An aspartate in a loop of CutA, the divalent-cation tolerance protein from Chlamydiota, lies at the centre of the site addressed by this nanobody. All structures, and every reported gain, loss or neutral effect, are estimates from computation rather than measurements.

Target sequence: MSHKWPICVNKKGFVQIYWTCGSIGEAREIACYLVENHLVACANIIPNVESVYLWKEKLESGAEVKVIFKTREEKFEAVKETILQRCSYDVPEILQVPITDGHQPYLDWVASQMPKP

Starting nanobody: QVQLQESGGGLVQAGGSLRLSCAASGTDISLSRMGWYRQAPGKERELVASININGITKYADSVKGRFTISRDNAKNTVYLQMNSLKPEDTAVYYCAVLEARGGHSDKYDTYWGQGTQVTVSS

Numbering is sequential along each chain, not by an antibody scheme. The aspartate, target D90, forms a salt bridge with binder R33 in CDR1 and a hydrogen bond with binder Y108 in CDR3. CDR2 reaches target L84 and Q85, while CDR3 also meets target Y53, W55, K56, E60, E64 and Y89. Each step mutates the working design, the best so far, and is compared with it. Mutations always refer to the binder.

## Step 1: R33L+R101P+Y108F

R33 and Y108 both engage target D90, while R101 in CDR3 lies against target W55 and pairs with E60. The modelled interface deteriorates, and no reliable binding mode emerges. Removing the charge and hydroxyl that meet D90 is a plausible cause, but proline could also distort the loop.

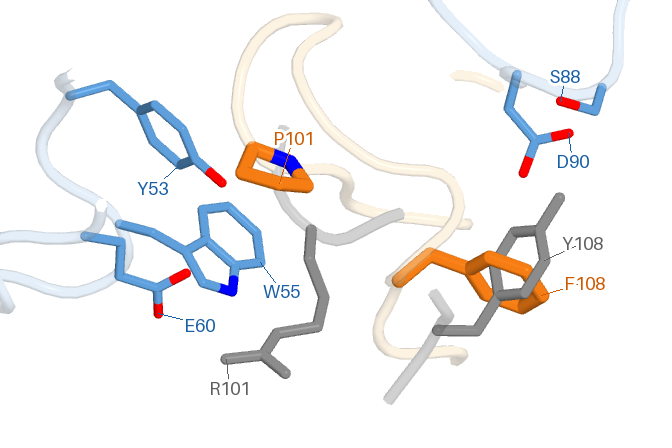
R101P and Y108F near target W55, E60 and D90, with old side chains gray, new ones orange and target residues blue. Here and below, any dashes link polar atoms that lie close in one sampled model; the description keeps to bonds found in a majority of the models.

## Step 2: S105T

S105 in CDR3 only grazes target Y89. The modelled interface is essentially unchanged. Threonine brushes target Y53 and Y89, so its extra methyl group apparently finds little to bury.

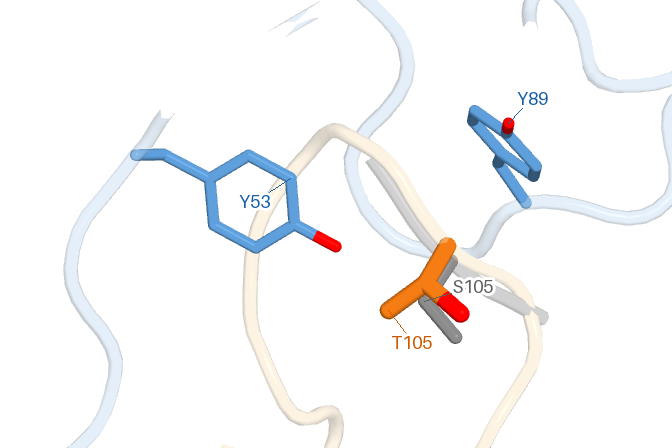
S105T with target Y53 and Y89.

## Step 3: R33K+A100L

R33 pairs with target D90, and A100 in CDR3 sits at the fringe of W55 and D90. Together the mutations are predicted to destabilize the complex, leaving the nanobody's placement uncertain. Lysine keeps the charge but lacks arginine's forked hydrogen-bonding group, and leucine may crowd the loop. Either could be responsible.

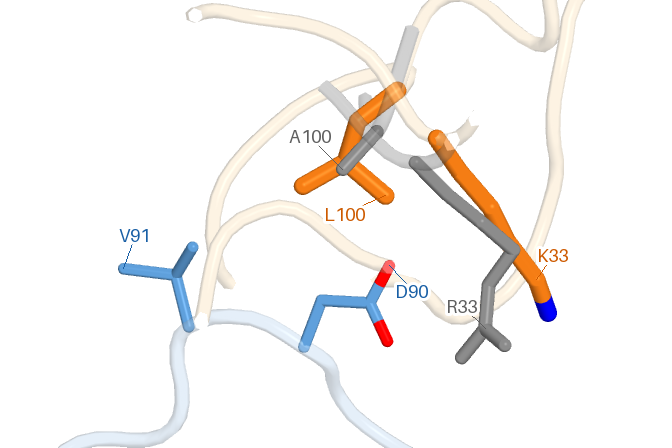
R33K and A100L with target D90 and V91.

## Step 4: D106E

D106 in CDR3 rests against target S88 and Y89. Predicted stability stays about level. Glutamate keeps the Y89 contact and hydrogen-bonds to S88, suggesting that a slightly longer acid fits without net benefit.

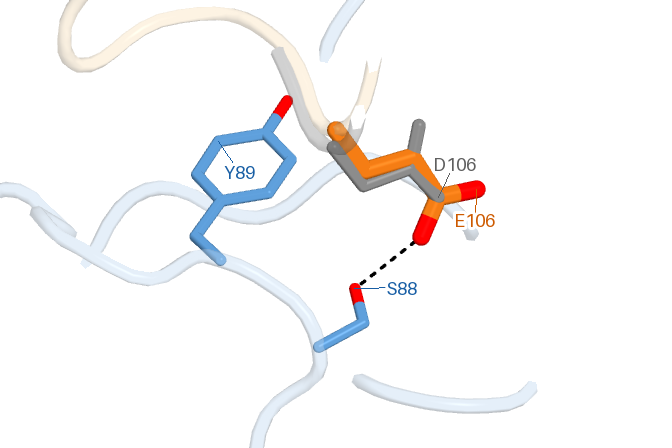
D106E with target S88 and Y89.

## Step 5: S105D

The serine has only marginal contact with target Y89. Aspartate leaves the modelled interface about as good as before. Its negative charge comes close to target E60, but any repulsion seems small, perhaps because water screens it.

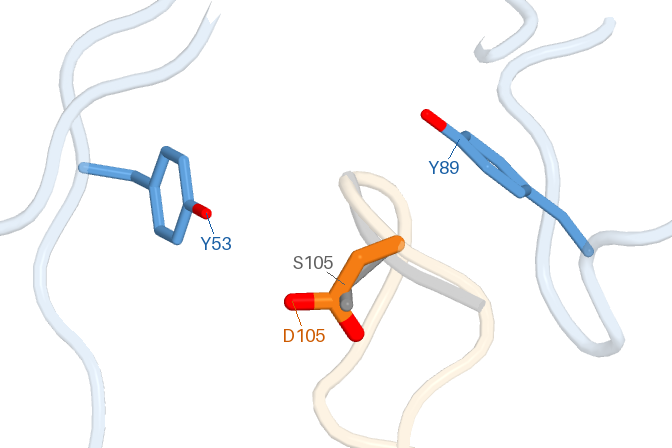
S105D with target Y53 and Y89.

## Step 6: S105K

The same serine, at the edge of target Y89, becomes lysine. No appreciable change in stability is predicted. K105 lies against Y89 and hydrogen-bonds to it through the binder backbone, and binder K107 gains target Y53 and W55. However, binder E99 and R101 lose their salt bridges to K56 and E60, so gains and losses may cancel.

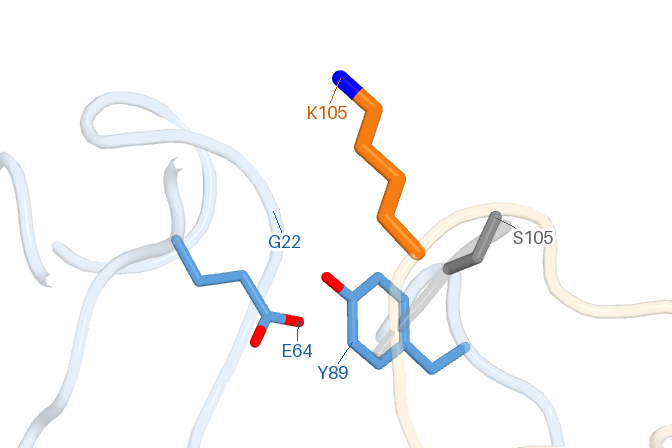
S105K with target G22, E64 and Y89.

## Step 7: R33V+D106E

R33 supplies the salt bridge to target D90, and D106 contacts S88 and Y89. The modelled interface deteriorates, with no dependable arrangement of the two chains. Since D106E alone is neutral, R33V is the likely cause: valine can neither reach nor balance the aspartate's charge.

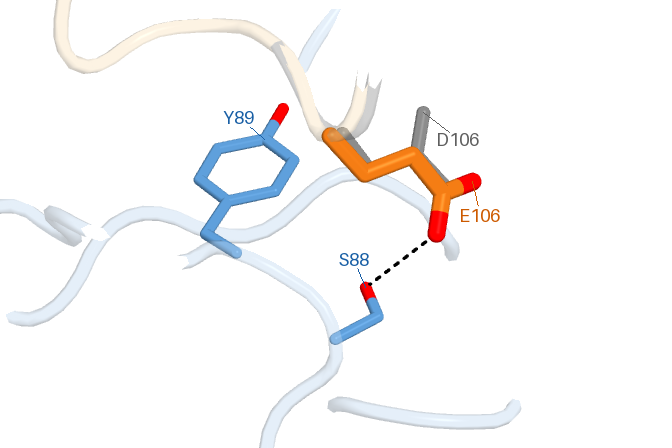
D106E beside target S88 and Y89.

## Step 8: D106Y

Tyrosine replaces the aspartate lying against target S88 and Y89. This mutation is predicted to destabilize the complex, and the new contacts cannot be assigned reliably. Given that glutamate is tolerated, the ring may be too bulky, or the negative charge may matter.

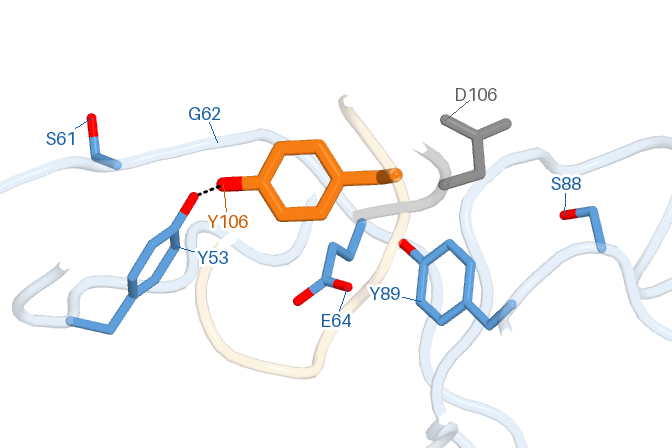
D106Y with target Y53, E64, S88 and Y89.

## Step 9: G102F+D109E

In CDR3, G102 skims target W55 and D109 forms a salt bridge with K56. Overall, the modelled interface holds steady. E109 preserves the bridge, F102 meets target V91, and binder G103 forms a backbone hydrogen bond with V91. Lost packing, between binder N54 and target L84 and between binder H104 and target E64, may offset these gains.

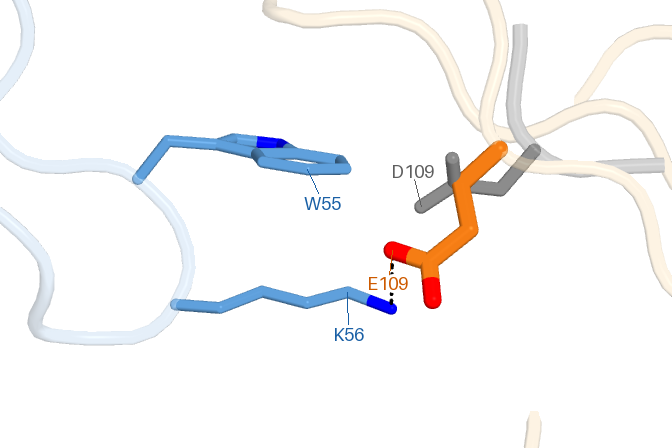
D109E with target W55 and K56.

## Step 10: H104Y+D106Q+Y111W

All three positions are in CDR3. H104 contacts target Y53, hydrogen-bonds to E64 and, through its backbone, to Y89. D106 touches S88 and Y89, and Y111 hydrogen-bonds to K56. The combination is predicted to destabilize the complex, and its geometry is unresolved. Larger rings could disrupt the bonds to E64 and K56, and a negative charge also disappears, so no single cause can be identified.

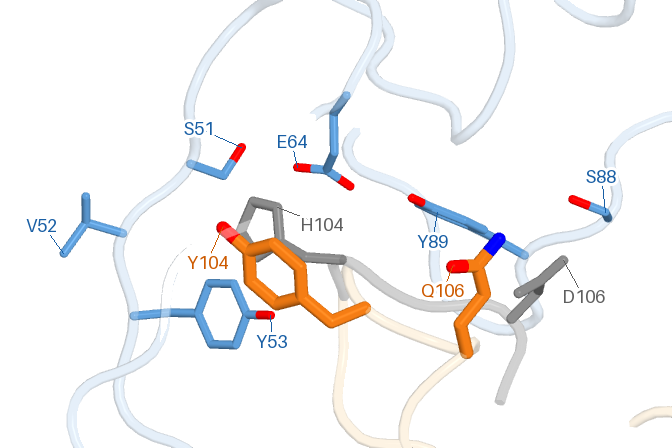
H104Y and D106Q with target Y53, E64, S88 and Y89.

## Step 11: R101V

R101 leans on target W55 and pairs with E60. The predicted effect on stability is negligible. Valine retains the W55 contact and binder K107 takes over the bridge to E60, although binder E99 loses its bridge to K56. This compensation may explain why the arginine is dispensable.

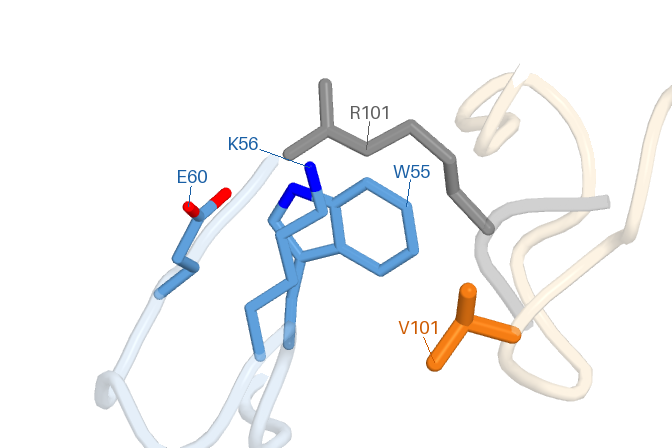
R101V with target W55, K56 and E60.

## Step 12: A100P

A100 makes only glancing contact with target W55 and D90. The modelled interface improves, and this variant becomes the working design. Proline nestles against target D90 and V91, and binder D109 gains a hydrogen bond to W55, though binder N54 loses its bond to the D90 backbone. The compact ring probably fills a small gap and may stiffen CDR3 in a suitable shape.

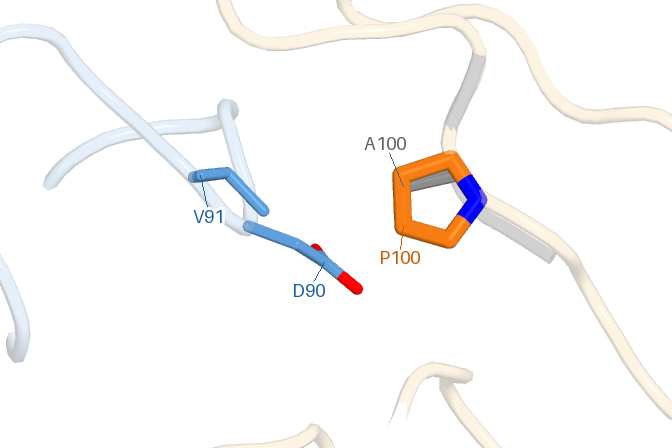
A100P with target D90 and V91.

## Step 13: G103I

G103 in CDR3 passes lightly over target Y89, V91, P92 and E93. Isoleucine is predicted to destabilize the complex. It contacts target Y53, W55 and V91, but binder P100 loses D90 and V91, and binder R101 loses W55. The branched side chain appears to displace its neighbours, so added hydrophobic contact brings no net gain.

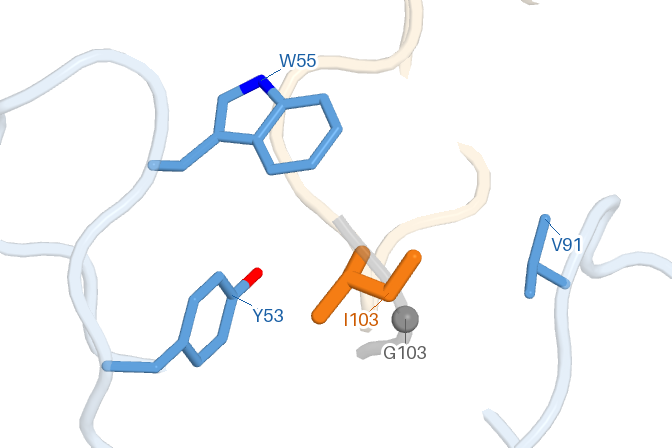
G103I with target Y53, W55 and V91.

## Step 14: P100N+G103L+D109L

P100 rests on target D90 and V91, G103 skirts the same loop, and D109 bonds to W55 and K56. The modelled interface deteriorates sharply, with no trustworthy binding mode. Losing the proline, enlarging the glycine and removing a salt bridge could all contribute.

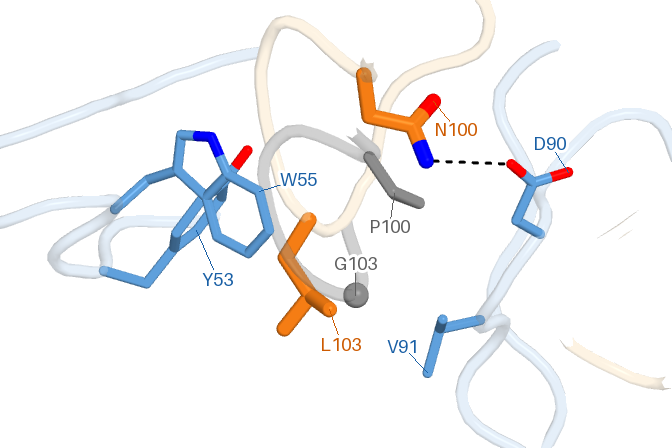
P100N and G103L with target Y53, W55, D90 and V91.

## Step 15: L31I+I53L+S105T

L31 in CDR1 has no persistent target contact. In the working design, I53 in CDR2 only brushes target D90 and V91, and S105 grazes Y53, E64 and Y89. This set is predicted to stabilize the complex and is carried forward. L53 now sits against D90 and V91, binder N52 and N54 gain hydrogen bonds to D90, and P100 loses its D90 contact. I31 and T105 remain peripheral. Leucine's different branching may seat CDR2 better, but its effect is not isolated.

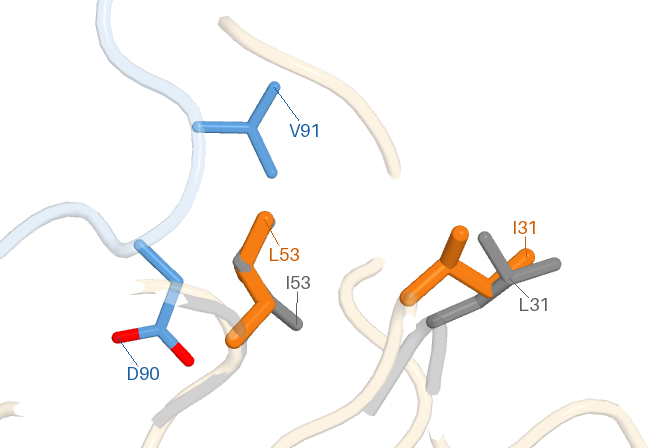
L31I and I53L with target D90 and V91.

## Step 16: D28I+I56V

D28 in CDR1 makes no lasting contact, while I56 in CDR2 lies against target Q85. The modelled interface improves, and both mutations are kept. V56 retains Q85, and I28 stays clear of the target. Binder H104 gains target E93, while L53 loses V91 and N54 loses its bond to the D90 backbone. These shifts do not clearly explain the gain.

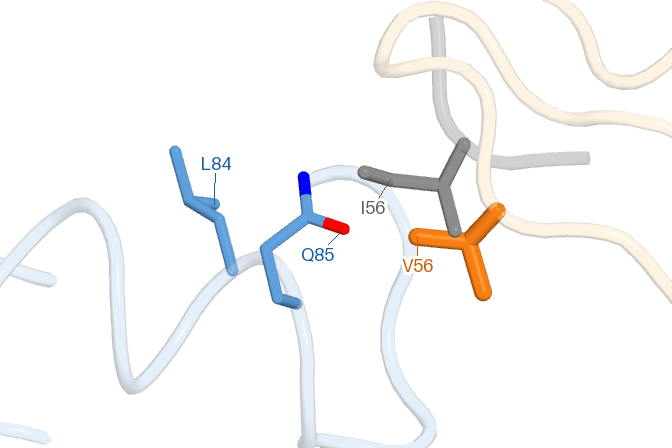
I56V with target L84 and Q85.

## The resulting design

The best design overall carries D28I+L31I+I53L+I56V+A100P+S105T. Its modelled interface is much better than the starting one and is predicted with confidence.

Final nanobody: QVQLQESGGGLVQAGGSLRLSCAASGTIISISRMGWYRQAPGKERELVASINLNGVTKYADSVKGRFTISRDNAKNTVYLQMNSLKPEDTAVYYCAVLEPRGGHTDKYDTYWGQGTQVTVSS

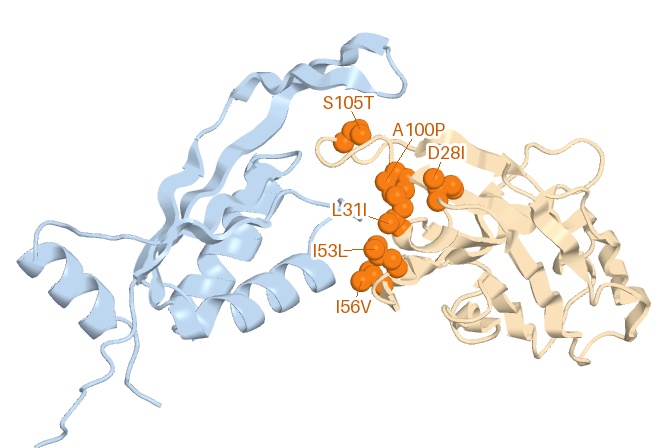
The final complex, with the target pale blue, the binder pale orange and side chains that differ from the start as orange spheres.

## What the predictions favor

The predictions favor surrounding target D90 with a positive charge and hydrogen-bond donors, supplied by binder R33, N52 and Y108, with L53 alongside. Every variant lacking R33 fares worse, although each carries other mutations. Target K56 is met by the acids E99 and D109 and the hydroxyl of Y111, while binder H104 links target Y53, E64, Y89 and E93.

Compact nonpolar side chains suit the remaining contacts: proline at binder position 100 against target V91 and, less certainly, valine at 56 against Q85. Position 101 keeps its W55 contact with either arginine or valine, and 105 tolerates threonine, aspartate or lysine. Position 106 accepts either acid. The computed results argue against tyrosine at 106, a bulky replacement for G103, and mutations that strip away the polar partners of target D90.